# Minibinder variants against a bacterial heavy-metal-associated domain

The target is a bacterial heavy-metal-associated domain-containing protein.

Target sequence: MRTEILKVTGMTCGGCVSIIENALRTVPGVSSVAVSLANQEAIVQFSEAQTSQEQLQSAIEKAGYGVAKSGLAAPVSAKGGCCA

Starting binder: SLRVYRRFLRMLKEFARENPKHLPKAVVKIIKKMTVEDIEKGEMYFIDEDDGEEYVVKIEVYPEDENYYVLELYFFDKNGNLIFFIWMPMPKN

Predicted structure:
Amino acid sequence: MRTEILKVTGMTCGGCVSIIENALRTVPGVSSVAVSLANQEAIVQFSEAQTSQEQLQSAIEKAGYGVAKSGLAAPVSAKGGCCA
Amino acid sequence: SLRVYRRFLRMLKEFARENPKHLPKAVVKIIKKMTVEDIEKGEMYFIDEDDGEEYVVKIEVYPEDENYYVLELYFFDKNGNLIFFIWMPMPKN
């Protein structure tokens, strides 16, 4: 069991939370997800035997959000279109 | 059922204990004070004694499918802004 902290860019409102939750829910081995809107962080507990940080990052990026753990400043804009 | 709520409450308290530096202090305090009754009611009100700030927590527990229950927690400040969210699946067995 491992905890990974992902800096997620583009989280602008509460509607983004359900989108990120749904994306991470599709990843096998995720034990819990916590999202801090104030810090723009996702705190994910997962089984290293079933998934990896790269799979978690890919799921968030597929949902339309950026992840700073990829080694770049967060160039991805908030295209996720969360609540108005 | 009460067994599902007790299991989720235990999992929540372990989560807060393992990750205190990544959680707002109010969230940690709320989880420490949370009871099975709060989960059963689906909501909890909390006033942080240190700063007097008020929080509302919405709690949803539901069967995702035949294999899993899910717990969702939505933490709101007094202005109605969502400040923190927790999603936690649990196998039914």

All structures and binding effects here are computed predictions, not measurements.

## The binder's fourth strand and its neighbors

For binder swaps L12V, F85L and I86M, the prediction is an affinity gain. L85 keeps phenylalanine's contacts with target V17 and E21 and its backbone hydrogen bond to V35, but no longer packs against V35. Position 12 stays off the target, and 86 still only grazes it. Leucine may fit better, though no swap is isolated. This becomes the parent.

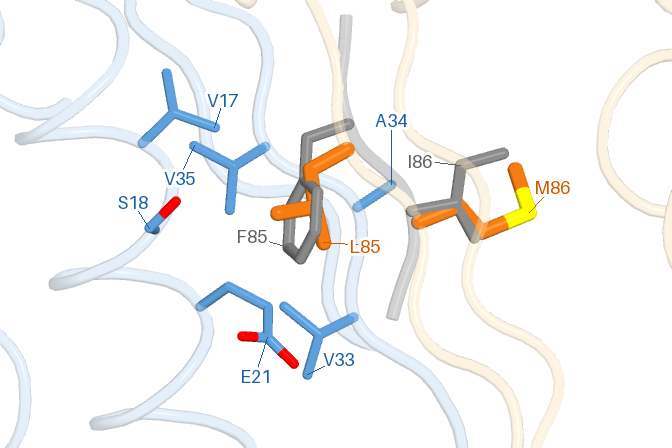
F85L and I86M near target V17, E21 and V35, with old side chains gray, new ones orange and target residues blue. Here and below, any dashes link polar atoms that lie close in one sampled model; the text goes by what most predictions agree on, which may be fewer bonds.

With E18Q, L82F and W87F, engagement likely fades sharply. No reliable complex emerges. In the parent, L82 rests on target G14 and V17, while W87 spans target E21, R25, S32 and V33. A smaller ring at 87 might cover that patch poorly.

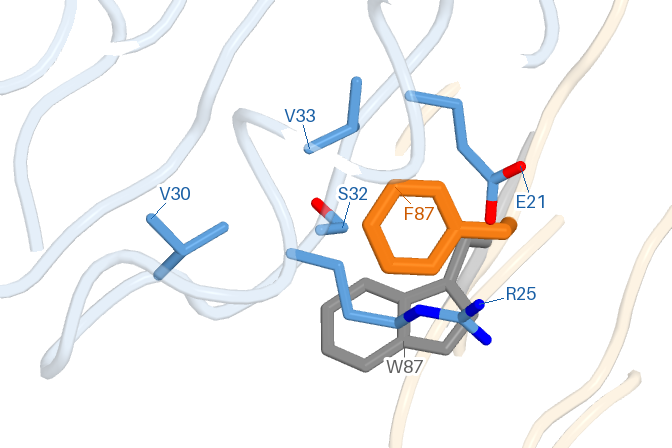
W87F beside target E21, R25 and V33.

Against the parent, Y62F, F84Y and L85I greatly lower predicted affinity, leaving the docking uncertain. The parent's Y62 only brushes target R25, whereas F84 lies across target A34, V35 and S36. Both 84 and 85 are central, so a hydroxyl or altered branching could be disruptive.

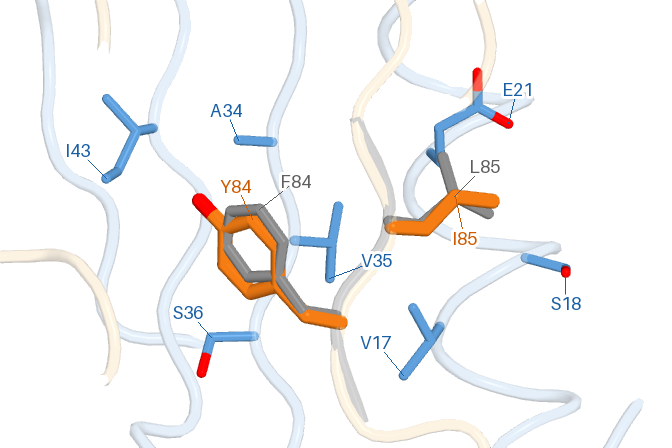
L85I and F84Y near target V17, E21, A34 and S36.

F15Y, I83V and M88D are expected to cut affinity severely, again without a trustworthy structure. The parent's F15 meets target A34, I43 and Q45, its I83 backbone bonds to target L37, and M88 touches target S32. Added polarity at 15 or 88 may be costly.

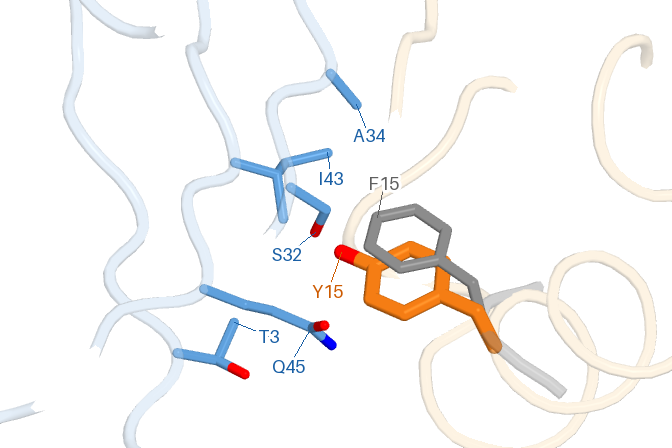
F15Y near target A34, I43 and Q45, with the variant laid onto the earlier design's pose.

The F15Q, N19Y and L85N variant is a weaker binder in the model. Y19 gains a hydrogen bond to target T3, and N85 one to target E21. However, Q15 barely reaches target A34 and I43, and that lost hydrophobic cover may outweigh the new bonds.

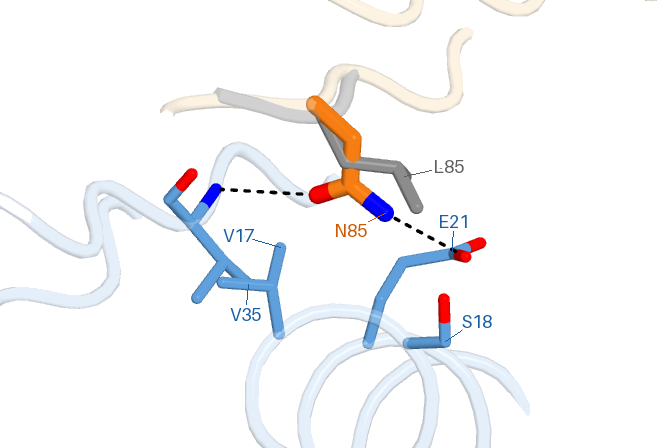
L85N beside target V17, S18 and E21.

F84Y alone gives a large predicted affinity loss, with no dependable binding geometry. The only addition is a hydroxyl on the ring lying over target A34, V35 and S36, which suggests there is little room or bonding opportunity for one. This swap could account for its earlier triple's result.

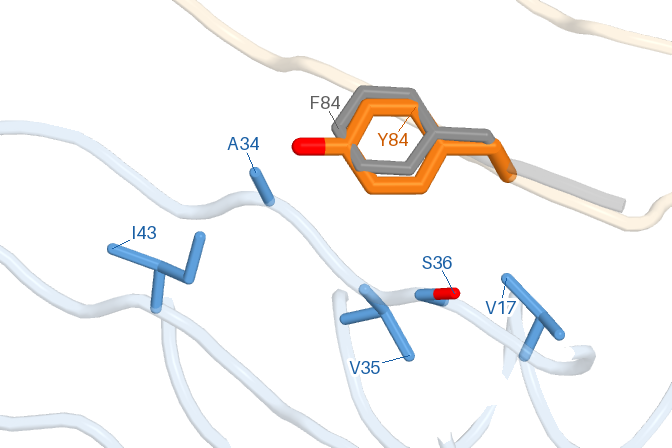
F84Y near target A34, V35 and S36.

## The loop after the binder's first helix, and the paired strands

With H22M, engagement likely weakens. Histidine touches target I5 and I43 and hydrogen bonds to E41 and, through backbone, N39. Methionine keeps the packing and adds target T3, but both bonds disappear, and binder F15 leaves target A34 and I43. Either loss could contribute.

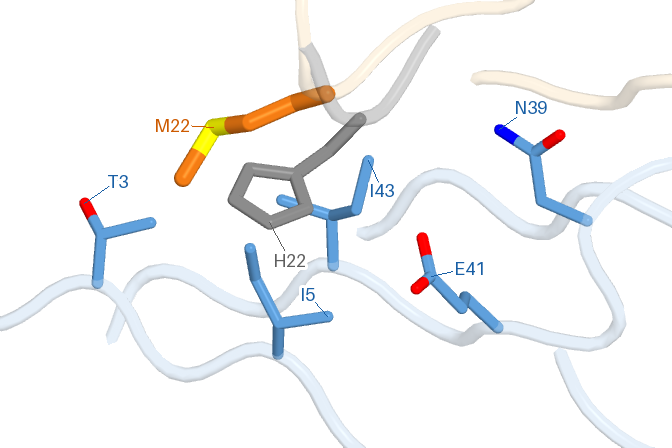
H22M among target T3, I5, N39, E41 and I43.

Relative to the parent, E18R, E72L and F84N sharply reduce computed affinity, and no convincing complex forms. Leucine removes E72's unfavorable closeness to target E21, but also its salt bridge with target R25. Asparagine puts a polar group on target A34 and V35. The blame cannot be divided.

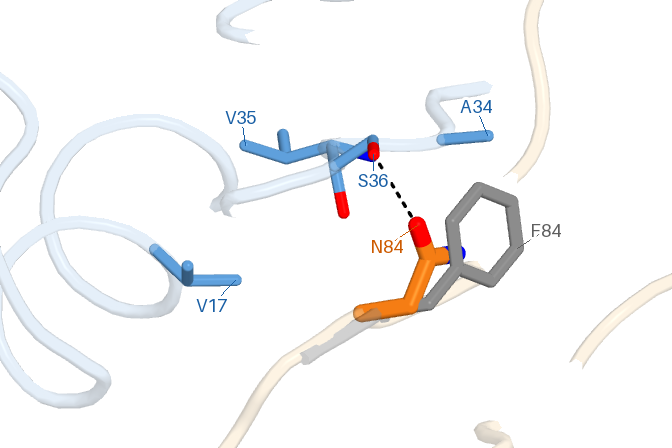
F84N near target A34, V35 and S36.

P89R is expected to raise affinity. Proline simply leans on target S31, whereas arginine bonds backbone to backbone with S31 and hydrogen bonds to the backbone of target V30. Binder W87 also spreads onto both residues. Proline lacks a backbone NH, so replacing it plausibly extends the strand pairing. This becomes the parent.

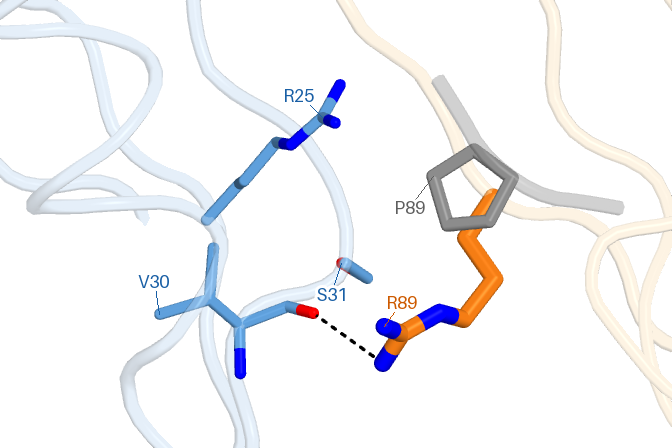
P89R beside target R25, V30 and S31.

H22N, L85Y and R89H make a much weaker predicted binder. N22 preserves histidine's hydrogen bonds but loses target I5. Y85 adds a hydrogen bond to target R25, while binder W87 leaves target E21. H89 still pairs with target S31 but drops the V30 bond, possibly giving back part of arginine's benefit.

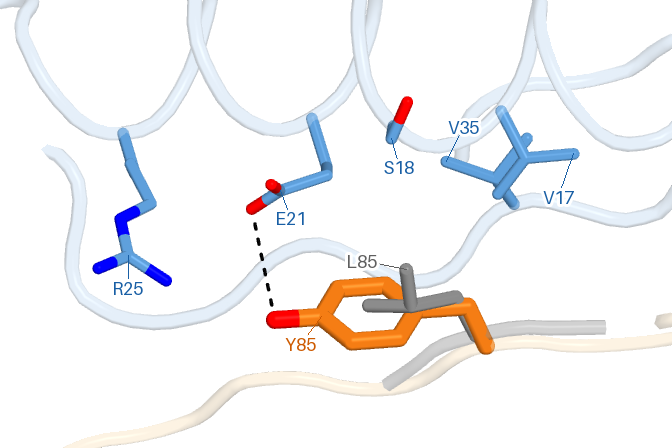
L85Y near target V17, E21 and R25.

For F15M, F84A and L85E, predicted affinity is about level, so the parent stays. M15 keeps target A34 but loses I43, which binder N19 and L23 now contact. A84 only skims the target. E85 hydrogen bonds to target S18 but sits near the like-charged E21. Gains may offset losses, and a ring at 84 appears dispensable in this combination.

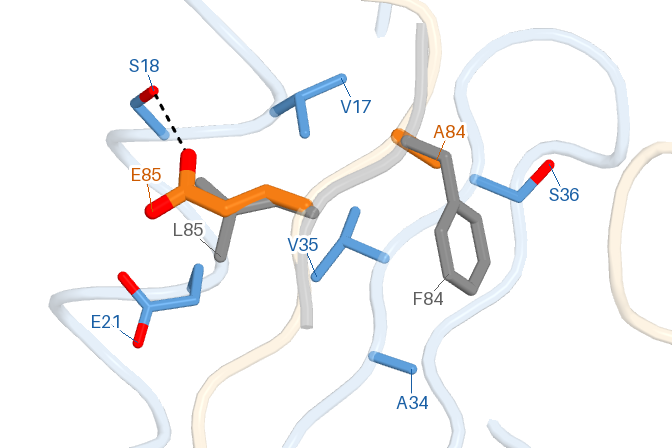
L85E and F84A near target S18, E21 and V35.

With H22F, P24M and L85F, engagement likely falls steeply. F22 trades histidine's hydrogen bonds and target I5 for broad packing around target A34, S36 and E41 to I43. M24 loses proline's light touch on target S36 and N39, while F85 regains target V35. The extra packing may come at the cost of a displaced loop.

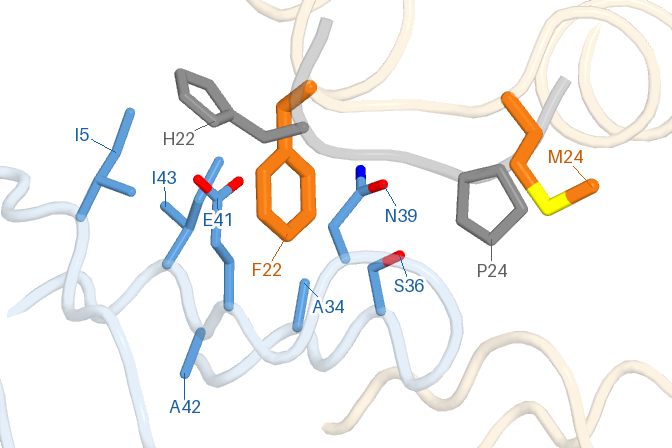
H22F and P24M near target I5, S36, N39 and I43.

## The interface's surroundings and center

Compared with the parent, L2N, P20E and E40A raise predicted affinity. None of these positions steadily touches the target, before or after. Binder N19 now meets target I43 and P24 settles against target S36 and N39, while H22 loses target I43 and its E41 bond. The effect seems indirect, perhaps through loop shape. This becomes the parent.

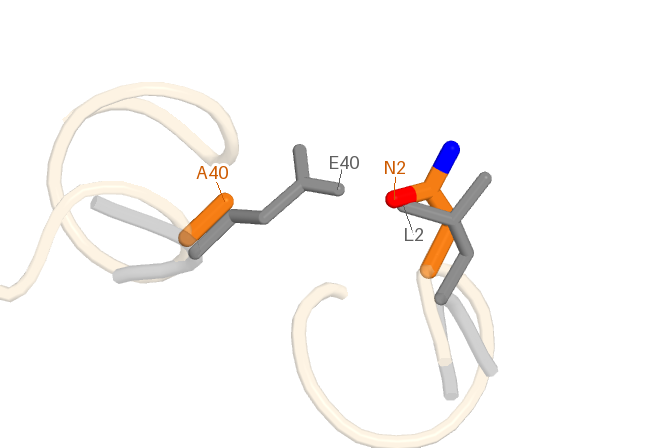
L2N and E40A, with no target residue close enough to draw.

L85Y alone is expected to reduce affinity greatly. Tyrosine keeps leucine's contacts with target V17, E21 and V35, and binder E64 gains a salt bridge with target R25. Yet binder N19 and P24 lose their packing, so the bulky ring may shift the binder and loosen that loop.

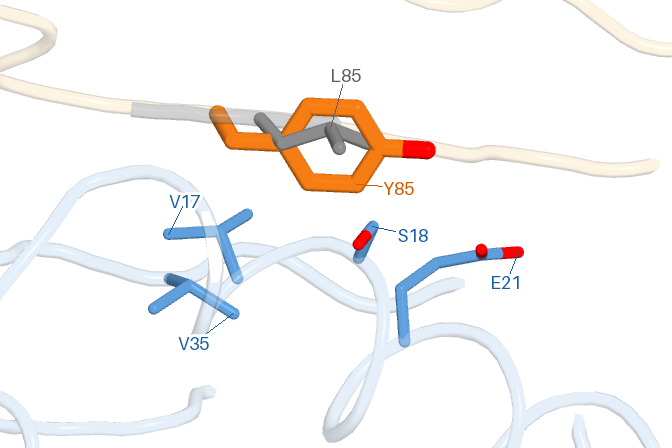
L85Y beside target V17, S18, E21 and V35.

The L82Y, F84Y and W87Y variant is modelled as a far weaker binder. Y82 and Y84 retain their predecessors' contacts, but Y87 no longer reaches target V30 and S31, and binder P24 lifts away. Reduced coverage may matter, although F84Y is already unfavorable alone in an earlier parent.

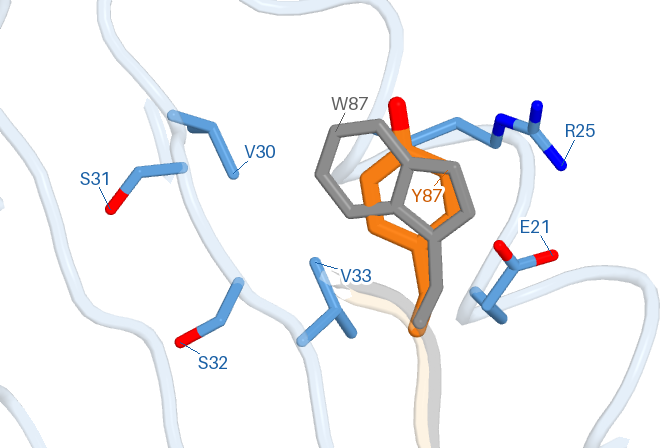
W87Y near target E21, R25, V30 and S31.

H22Y, M34L and L85Y bring a large predicted affinity loss. Y22 keeps target I5 and the backbone bond to N39, position 34 stays clear of the target, and Y85 keeps leucine's contacts. Binder N19 and P24 detach as with L85Y alone, making that swap the likely cause. Binder R89 also nears the like-charged target R25.

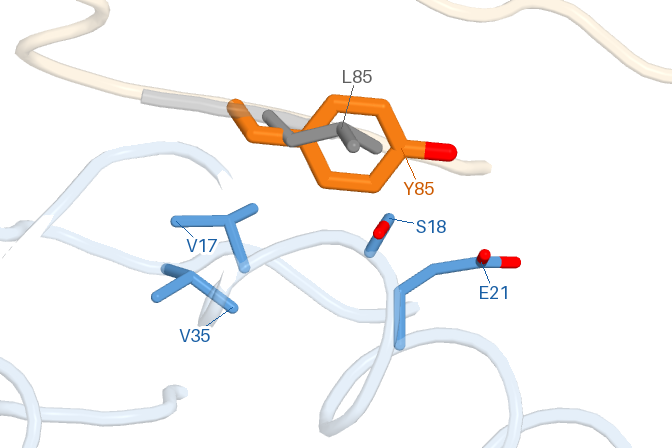
L85Y near target V17, E21 and V35.

## The complete interface

The best design carries L2N, L12V, P20E, E40A, F85L, I86M and P89R. It is predicted to bind far better than the start, with a confidently modelled interface.

Final binder: SNRVYRRFLRMVKEFARENEKHLPKAVVKIIKKMTVEDIAKGEMYFIDEDDGEEYVVKIEVYPEDENYYVLELYFFDKNGNLIFLMWMRMPKN

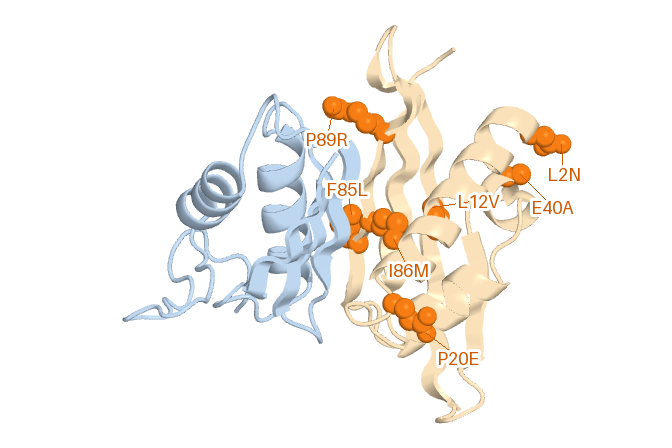
The final complex, with the target pale blue, the binder pale orange and side chains that differ from the start as orange spheres.

The predictions favor a binder strand whose positions 83, 85, 87 and 89 pair with the backbone of target L37, V35, V33 and S31. Arginine beats proline at 89, where it also bonds to target V30. The favored side chains along this stretch are leucine at 82 and 85 against target V17, phenylalanine at 84 over target A34 to S36, and tryptophan at 87 across target E21, R25 and V30 to V33. Changes at 82 and 87 appear only in combinations, so those preferences are less certain.

Alongside the strand, the favored design keeps binder F15 on target A34 and I43, H22 and P24 around target N39, and E72 paired with target R25. The clearest things to avoid are tyrosine at 84 or 85 and methionine at 22, each of which lowers predicted affinity by itself.